The target is a DUF2190 family protein from an unclassified Ottowia, possibly a single domain of it.

Target sequence: MSALIPTVAHRGARNAATIELLDDGPGQAAIHLYESAGGALLAVRKLKKPCGILNAAGQIALQQADEDDLIAAGGDAAHGELVSASGVSVGEGSVTDGAGSGVFKLVSGTTLIAGGVLRLVEPALLG

Starting nanobody, numbered sequentially along the chain: QVQLVESGGGLVQAGGSLRLSCAASGFTISSNSVAWYRQAPGKEREWVAAISRDGSYTKYADSVKGRFTISRDNAKNTVYLQMNSLKPEDTAVYYCYVYAGFDYWGQGTQVTVSA

The two are predicted to dock like this:
Amino acid sequence: MSALIPTVAHRGARNAATIELLDDGPGQAAIHLYESAGGALLAVRKLKKPCGILNAAGQIALQQADEDDLIAAGGDAAHGELVSASGVSVGEGSVTDGAGSGVFKLVSGTTLIAGGVLRLVEPALLG
Amino acid sequence: QVQLVESGGGLVQAGGSLRLSCAASGFTISSNSVAWYRQAPGKEREWVAAISRDGSYTKYADSVKGRFTISRDNAKNTVYLQMNSLKPEDTAVYYCYVYAGFDYWGQGTQVTVSA
Repeated sequence: MSALIPTVAHRGARNAATIELLDDGPGQAAIHLYESAGGALLAVRKLKKPCGILNAAGQIALQQADEDDLIAAGGDAAHGELVSASGVSVGEGSVTDGAGSGVFKLVSGTTLIAGGVLRLVEPALLG
Repeated sequence: QVQLVESGGGLVQAGGSLRLSCAASGFTISSNSVAWYRQAPGKEREWVAAISRDGSYTKYADSVKGRFTISRDNAKNTVYLQMNSLKPEDTAVYYCYVYAGFDYWGQGTQVTVSA
């Protein structure tokens, strides 16, 4: 079965709703990083508000917050979770370095070191 | 309003034990992974331990492995840190931490380990 292939306008409309869901709350949306699904939190990568802007293809370009935010003492990130500005889980995906095919791609590789810098490769695209 | 309150700190001799509690109010802690951090005077805050939402996965800093145990009782909306075989270098203010749209830190509980 073939999936519906949305137009750019339709993709943009769906992704605008995703941005609204993520930004819905008093705080900031963020990506939570784990070693595995159901694992313990290693780090939080905060997003700006708005957490994303739509590009010309109707995808979300995530807007990373300015704070330096690596809090974990160490660990290997493999799983990421999008969490809204109210703390509600919105979606999840794999984590890789920039050469991999993960939903979330990390600049300095997936081994997190306490005191290190946590950044996504830009553009960080969803949708 | 969201609050985390640590308790159970105190003065203890080296080799002793303490059990810290982190009680959550204003939200259900079972929706979140929880971490313990500590900060010694003049030092940066350092991560100590973390526990997954359902308690099935735990992780520890190398400096505390085998001595500290993190656990949770989601029915009581509380996370614990059992600290055994305490050393003077464990002296610090201990904080629990959750991210749920904001960084939520408790006010901290002082642990002092005398030689």

All structures and binding outcomes here are computational predictions, and none was measured in an assay.

## Trial 1: S33Y/Y57N/Y99Q

In the binder, S33 (CDR1) hydrogen-bonded to the backbone of target L41, and Y57 (CDR2) to target E35. Y99 (CDR3) bonded to the target's Q28 backbone and lay against A30, H32, V44 and K46. The binder bearing S33Y/Y57N/Y99Q was predicted to stick about as well as the starting sequence, which remained the working design.

Y33 reached target Y34 and bonded to the G39 backbone, N57 bonded to the G38 backbone, and Q99 bonded to H32 while still touching V44. The new contacts probably offset the lost ones.

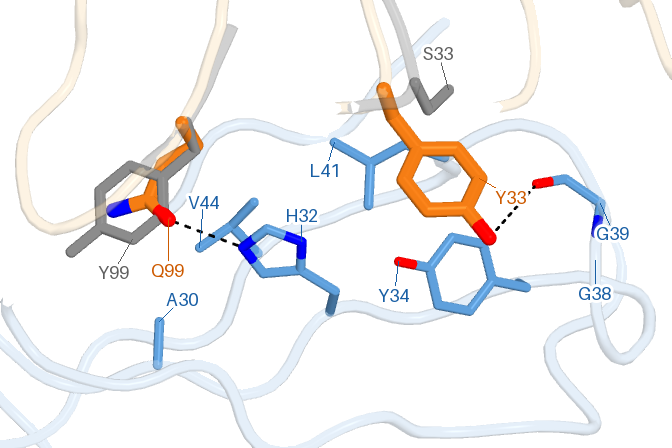
Y99Q and S33Y near target H32, Y34, G39, L41 and V44, with old side chains gray, new ones orange and target residues blue. In every panel, a dashed line is a polar contact in that particular model; the text follows the consensus of the predictions, so the two can differ.

## Trial 2: I51V/Y57W/G101N

I51 (CDR2) grazed target A40, Y57 bonded to target E35, and G101 (CDR3) made a backbone-to-backbone hydrogen bond with target Q28. The variant was predicted to associate far less readily than the working design and was dropped.

It had no reliable pose. One possibility is that the close backbone approach at 101 left no room for a side chain.

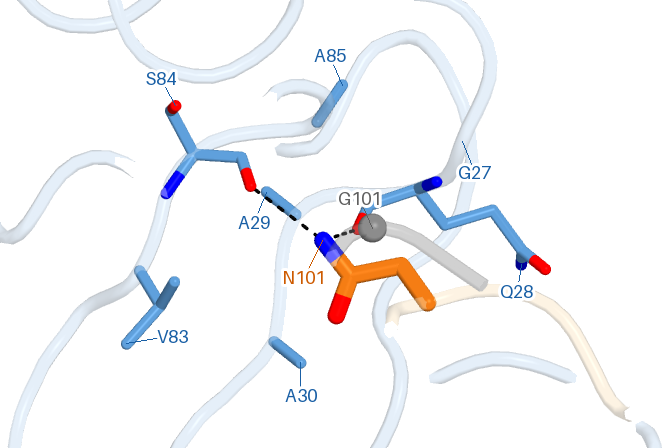
G101N near target G27, Q28, S84 and A85.

## Trial 3: I51T/K59L/G101V

Alongside I51 and G101, this trial changed K59 (CDR2), which formed a salt bridge with target E35 and touched L42. The mutations were predicted to weaken binding severely and were discarded.

The complex could not be modelled with confidence. Leucine cannot pair with a carboxylate, and valine restricts the backbone much more than glycine, so either may have hurt.

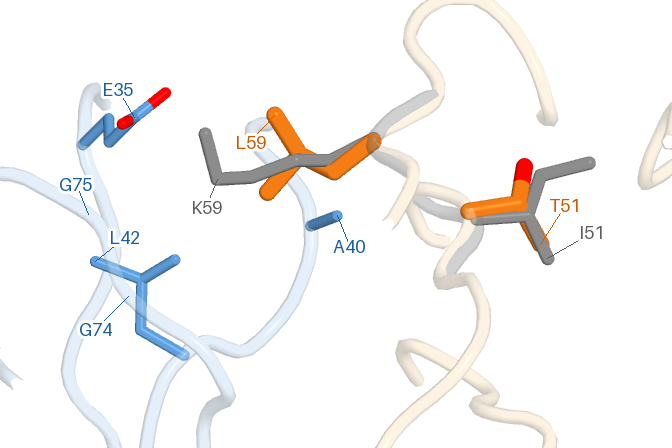
K59L and I51T overlaid on the earlier pose, near target E35, A40 and L42.

## Trial 4: Y99R/F102M

Y99 covered target H32, V44 and K46, while F102 (CDR3) rested on target P26 and G27. This binder was predicted to stick far worse than the working design, which stayed in place.

No dependable pose emerged. Arginine would bring positive charge near target K46, and methionine lacks a flat ring to lay on the loop.

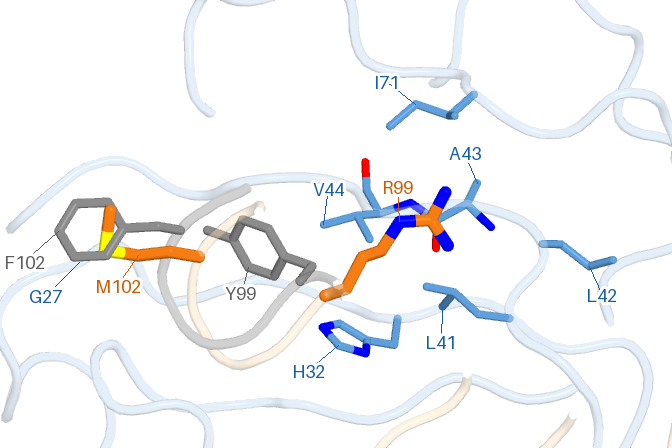
Y99R and F102M overlaid on the earlier pose, near target G27, H32, L41 and V44.

## Trial 5: Y57A/Y99K

Y57 lay on target G39 and A40 besides bonding to E35, and Y99 sat by target V44 and K46. Predicted association fell far below that of the working design, so neither mutation was kept.

Its placement was uncertain. Since neutral glutamine had been tolerated at 99, the lysine and arginine results suggest this partly hydrophobic patch disfavors positive charge, although neither was tested alone.

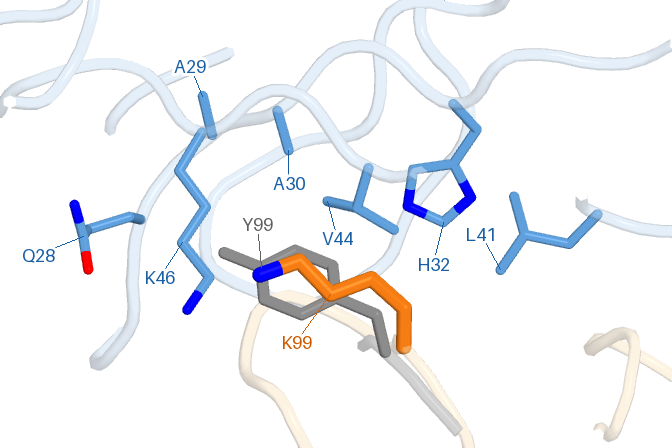
Y99K overlaid on the earlier pose, near target H32, L41, V44 and K46.

## Trial 6: I51N/D103V

I51 only brushed target A40, whereas D103 (CDR3) formed a salt bridge with target K46. The pair sharply weakened predicted binding and was rejected.

There was no trustworthy complex to inspect. Valine removed the charge pairing, but asparagine at 51, a position usually facing the nanobody core, could also have disturbed CDR2.

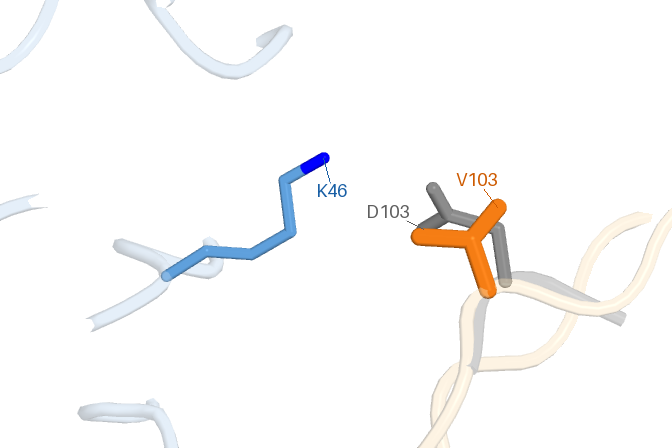
D103V near target K46.

## Trial 7: A100Y/G101L/D103F

In CDR3, A100 lightly touched target S86 and G87, G101 bonded to target Q28, and D103 paired with target K46. The resulting binder was expected to stick far worse than the working design and was set aside.

It found no convincing pose. The larger side chains may have crowded the loop, and phenylalanine could not supply the salt bridge.

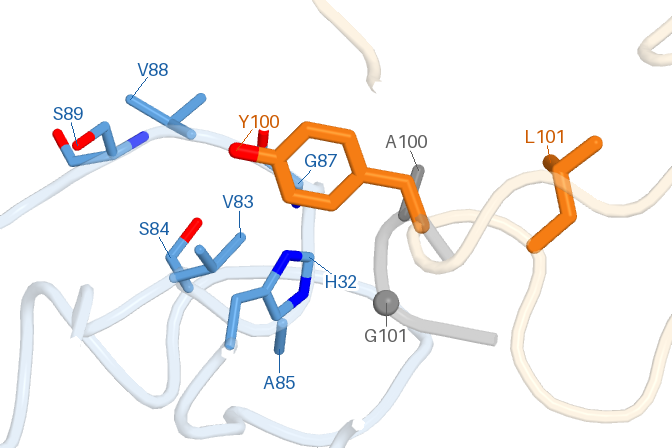
G101L and A100Y overlaid on the earlier pose, near target H32, S84, A85 and G87.

## Trial 8: S52I/Y57F/G101Y

S52 (CDR2) sat against target G39, Y57 bonded to target E35, and G101 to target Q28. The variant was computed to associate far less readily, leaving the working design unchanged.

Its pose was unresolved. Extra bulk at 52 or 101 seems a likelier cause than the missing hydroxyl at 57, since trial 1 had tolerated losing the bond to target E35.

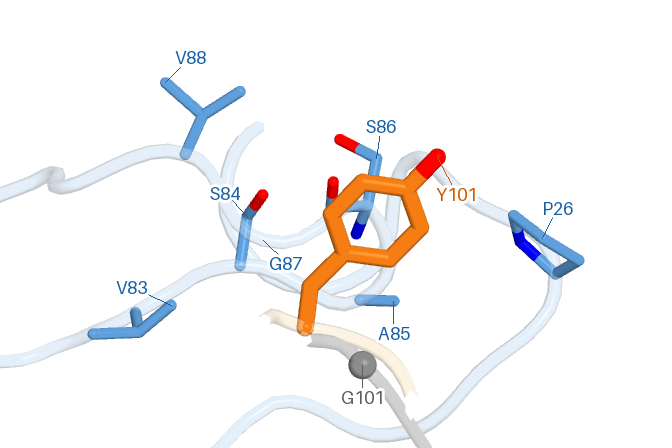
G101Y overlaid on the earlier pose, near target P26, S84, A85 and S86.

## Trial 9: Y57N/G101T

This trial replaced Y57, over target G39 and A40, and G101, beside the target's Q28 backbone. Together the mutations greatly weakened predicted binding and were not adopted.

No pose was credible. Y57N had been tolerated in trial 1, albeit with different partners, so suspicion falls mainly on G101T.

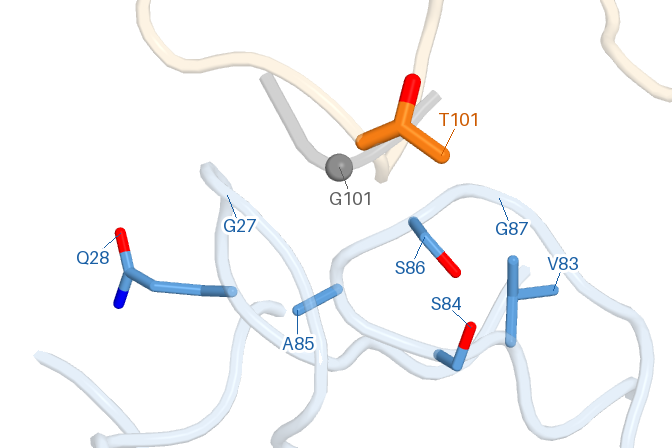
G101T near target G27, Q28, S84 and A85.

## Trial 10: Y97V/G101I

Y97, at the base of CDR3, made marginal contact with target V44, and G101 bonded to target Q28. The binder bearing both mutations was predicted to stick far worse, and the working design stood.

It could not be placed reliably. Isoleucine may have obstructed the backbone approach, though removing the ring at 97 could also have mattered.

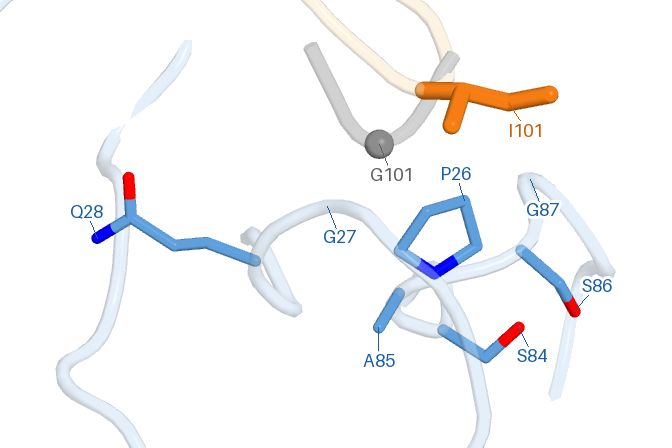
G101I near target G27, Q28, S84 and A85.

## Trial 11: A50R/R53Y/G101I

In CDR2, A50 skimmed target A40 and L41, and R53 formed a salt bridge with target E81. G101 supplied the bond to target Q28. This variant was predicted to associate far less readily than the working design and was dropped.

With no clear pose, the causes cannot be separated. Besides replacing the glycine, it removed a charge pair and put a long, charged residue beside a hydrophobic patch.

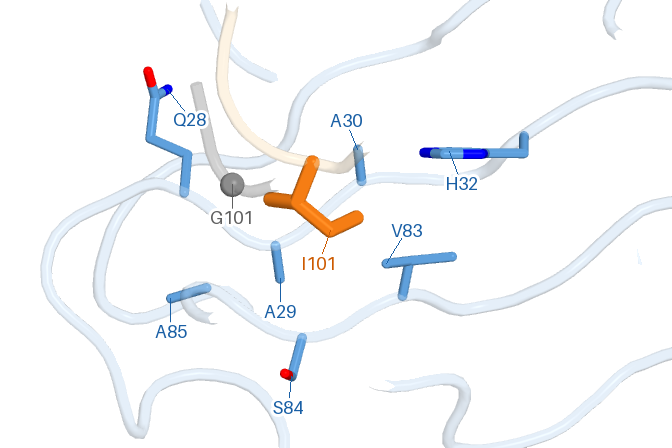
G101I overlaid on the earlier pose, near target Q28, A30, H32 and S84.

## Trial 12: Y57F/Y97W/G101I

Y57 bonded to target E35, Y97 grazed target V44, and G101 bonded to target Q28. The combination was predicted to weaken binding heavily and was discarded.

Again the pose was uncertain. Keeping aromatic rings at 57 and 97 did not help, which points toward the recurring G101I.

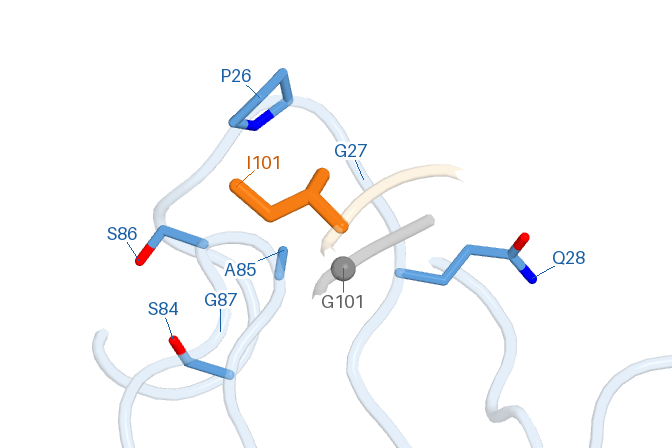
G101I overlaid on the earlier pose, near target P26, Q28, S84 and S86.

## Trial 13: S31K/Y57N/Y99P

S31 (CDR1) had no consistent target contact. Y57 bonded to target E35, and Y99 bonded to the target's Q28 backbone while covering H32 and V44. The binder bearing these mutations was predicted to stick far better than the working design and replaced it.

K31 made no lasting contact either, and N57 simply rested on target G39. P99 gave up the hydrogen bond but nestled against target H32, L41 and V44. A compact, nonpolar ring plausibly suits that patch, and proline may also hold CDR3 in shape. Y99P is therefore an appealing explanation, but it was not isolated, and the contacts alone do not explain so large a gain.

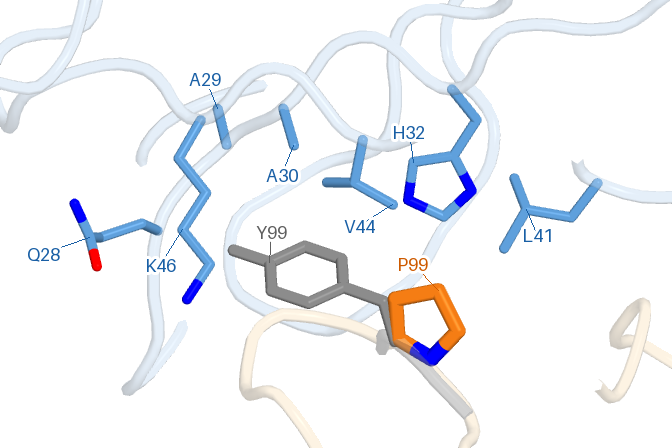
Y99P near target Q28, H32, L41, V44 and K46.

## Trial 14: A50P/F102Y

A50 had only slight contact with target A40 and L41, and F102 lay on target P26 and G27. The variant was predicted to associate more readily than the working design, and both mutations were carried forward.

P50 fitted against target A40 and A73. Y102 kept the ring contacts and added a hydrogen bond to the target's P26 backbone. Elsewhere, the binder's framework Y37 gained a bond to the backbone of target I71, and binder K59 reached target A73. Both mutations probably refined the fit with little added bulk, though their shares are unknown.

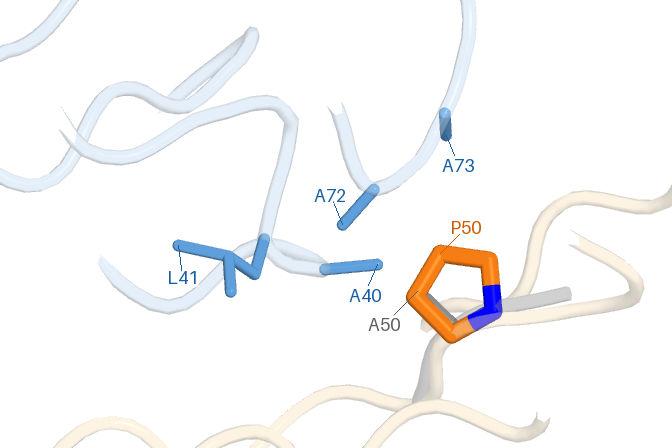
A50P near target A40, L41, A72 and A73.

## Trial 15: S33R/P99V/G101A

S33 bonded to the backbone of target L41, P99 sat against target H32, L41 and V44, and G101 bonded to target Q28. These mutations greatly weakened predicted binding, so the trial 14 design was retained.

No reliable complex emerged. Even a methyl group may be too much at 101, but losing proline's rigidity or adding a long arginine could equally be responsible.

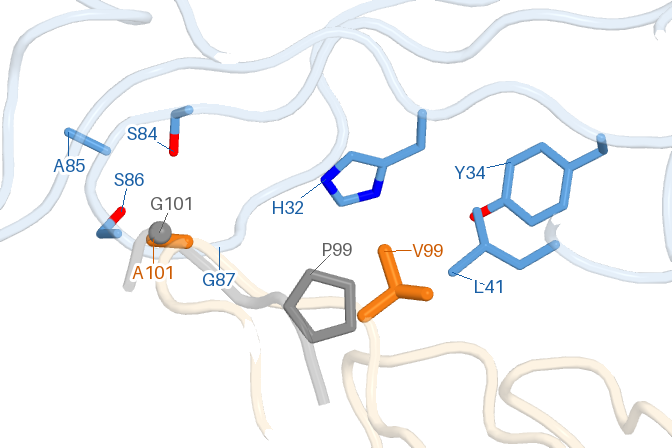
G101A and P99V near target H32, L41, S84 and A85.

## Trial 16: P50I/Y97S

P50 contacted target A40 and A73, and Y97 now leaned on target L70. This binder was predicted to stick far worse than the working design and was rejected.

Its position was uncertain. Isoleucine may be too large for the space at 50, while serine is probably too small and polar to cover target L70.

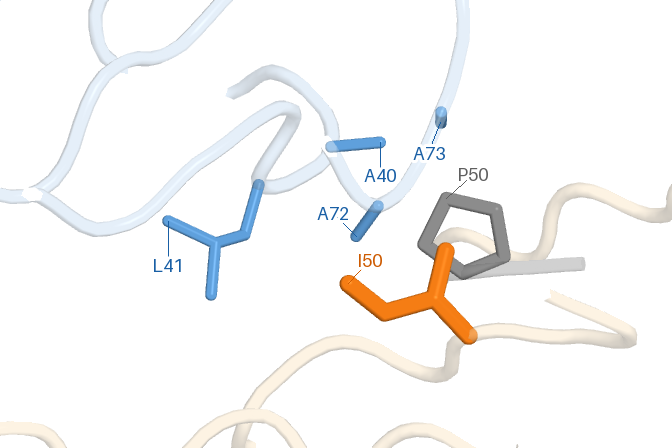
P50I near target A40, L41, A72 and A73.

## Trial 17: S52Y/K59L/Y97V

S52 touched target G39, and Y97 touched target L70. K59 paired with target E35, bonded to the G74 backbone and lay along L42 and A73. The variant was predicted to associate far less readily than the working design and was not kept.

It had no dependable pose. Leucine cannot make lysine's polar bonds, though crowding at 52 or lost packing at 97 may have contributed.

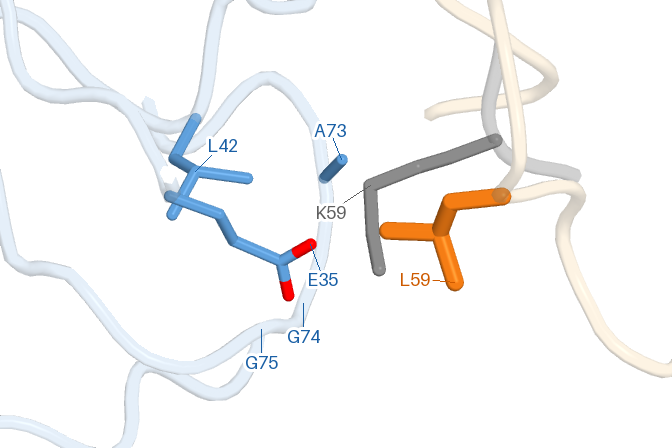
K59L overlaid on the earlier pose, near target E35, L42, A73 and G74.

## What this target wants from a binder

The best design came from trial 14 and carried S31K/A50P/Y57N/Y99P/F102Y. It had a confidently modelled interface and was predicted to bind far better than the start.

Final sequence: QVQLVESGGGLVQAGGSLRLSCAASGFTISKNSVAWYRQAPGKEREWVAPISRDGSNTKYADSVKGRFTISRDNAKNTVYLQMNSLKPEDTAVYYCYVPAGYDYWGQGTQVTVSA

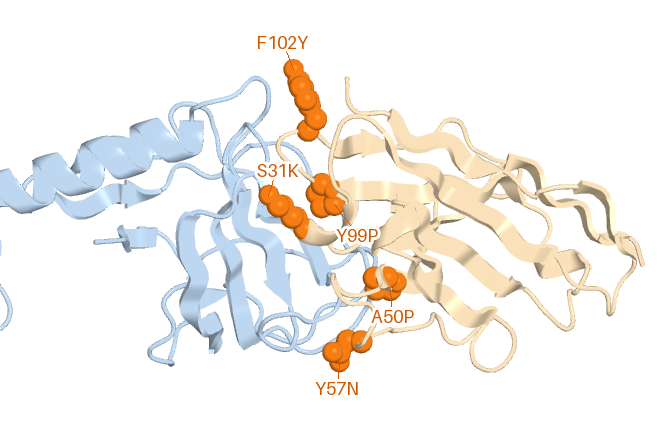
The whole final complex, with the target pale blue, the binder pale orange and side chains that differ from the start as orange spheres.

The predictions favor compact residues at the center of the binder's interface: P99 against target H32, L41 and V44, P50 against target A40 and A73, and S52 against target G39. They also favor glycine at 101, bonding to the target's Q28 backbone. Every variant that replaced it fared far worse, although each carried other mutations.

Around that center, the modelled complex favors complementary charges, with binder R53, K59 and D103 pairing with target E81, E35 and K46, respectively. Binder S33, Y37 and Y102 bond to the target backbone at L41, I71 and P26. Aromatic residues cover the hydrophobic loop, with binder Y37, Y97 and W105 on target L70 and binder W47 on target A72 and A73. Asparagine sufficed at binder position 57, and K31 had no evident interface role.

With the caveat that no mutation was tested alone, the predictions argue against any side chain at 101, positive charge at 99, bulky residues at 50 or 52, shrinking Y97, and trading the salt bridges for uncharged side chains.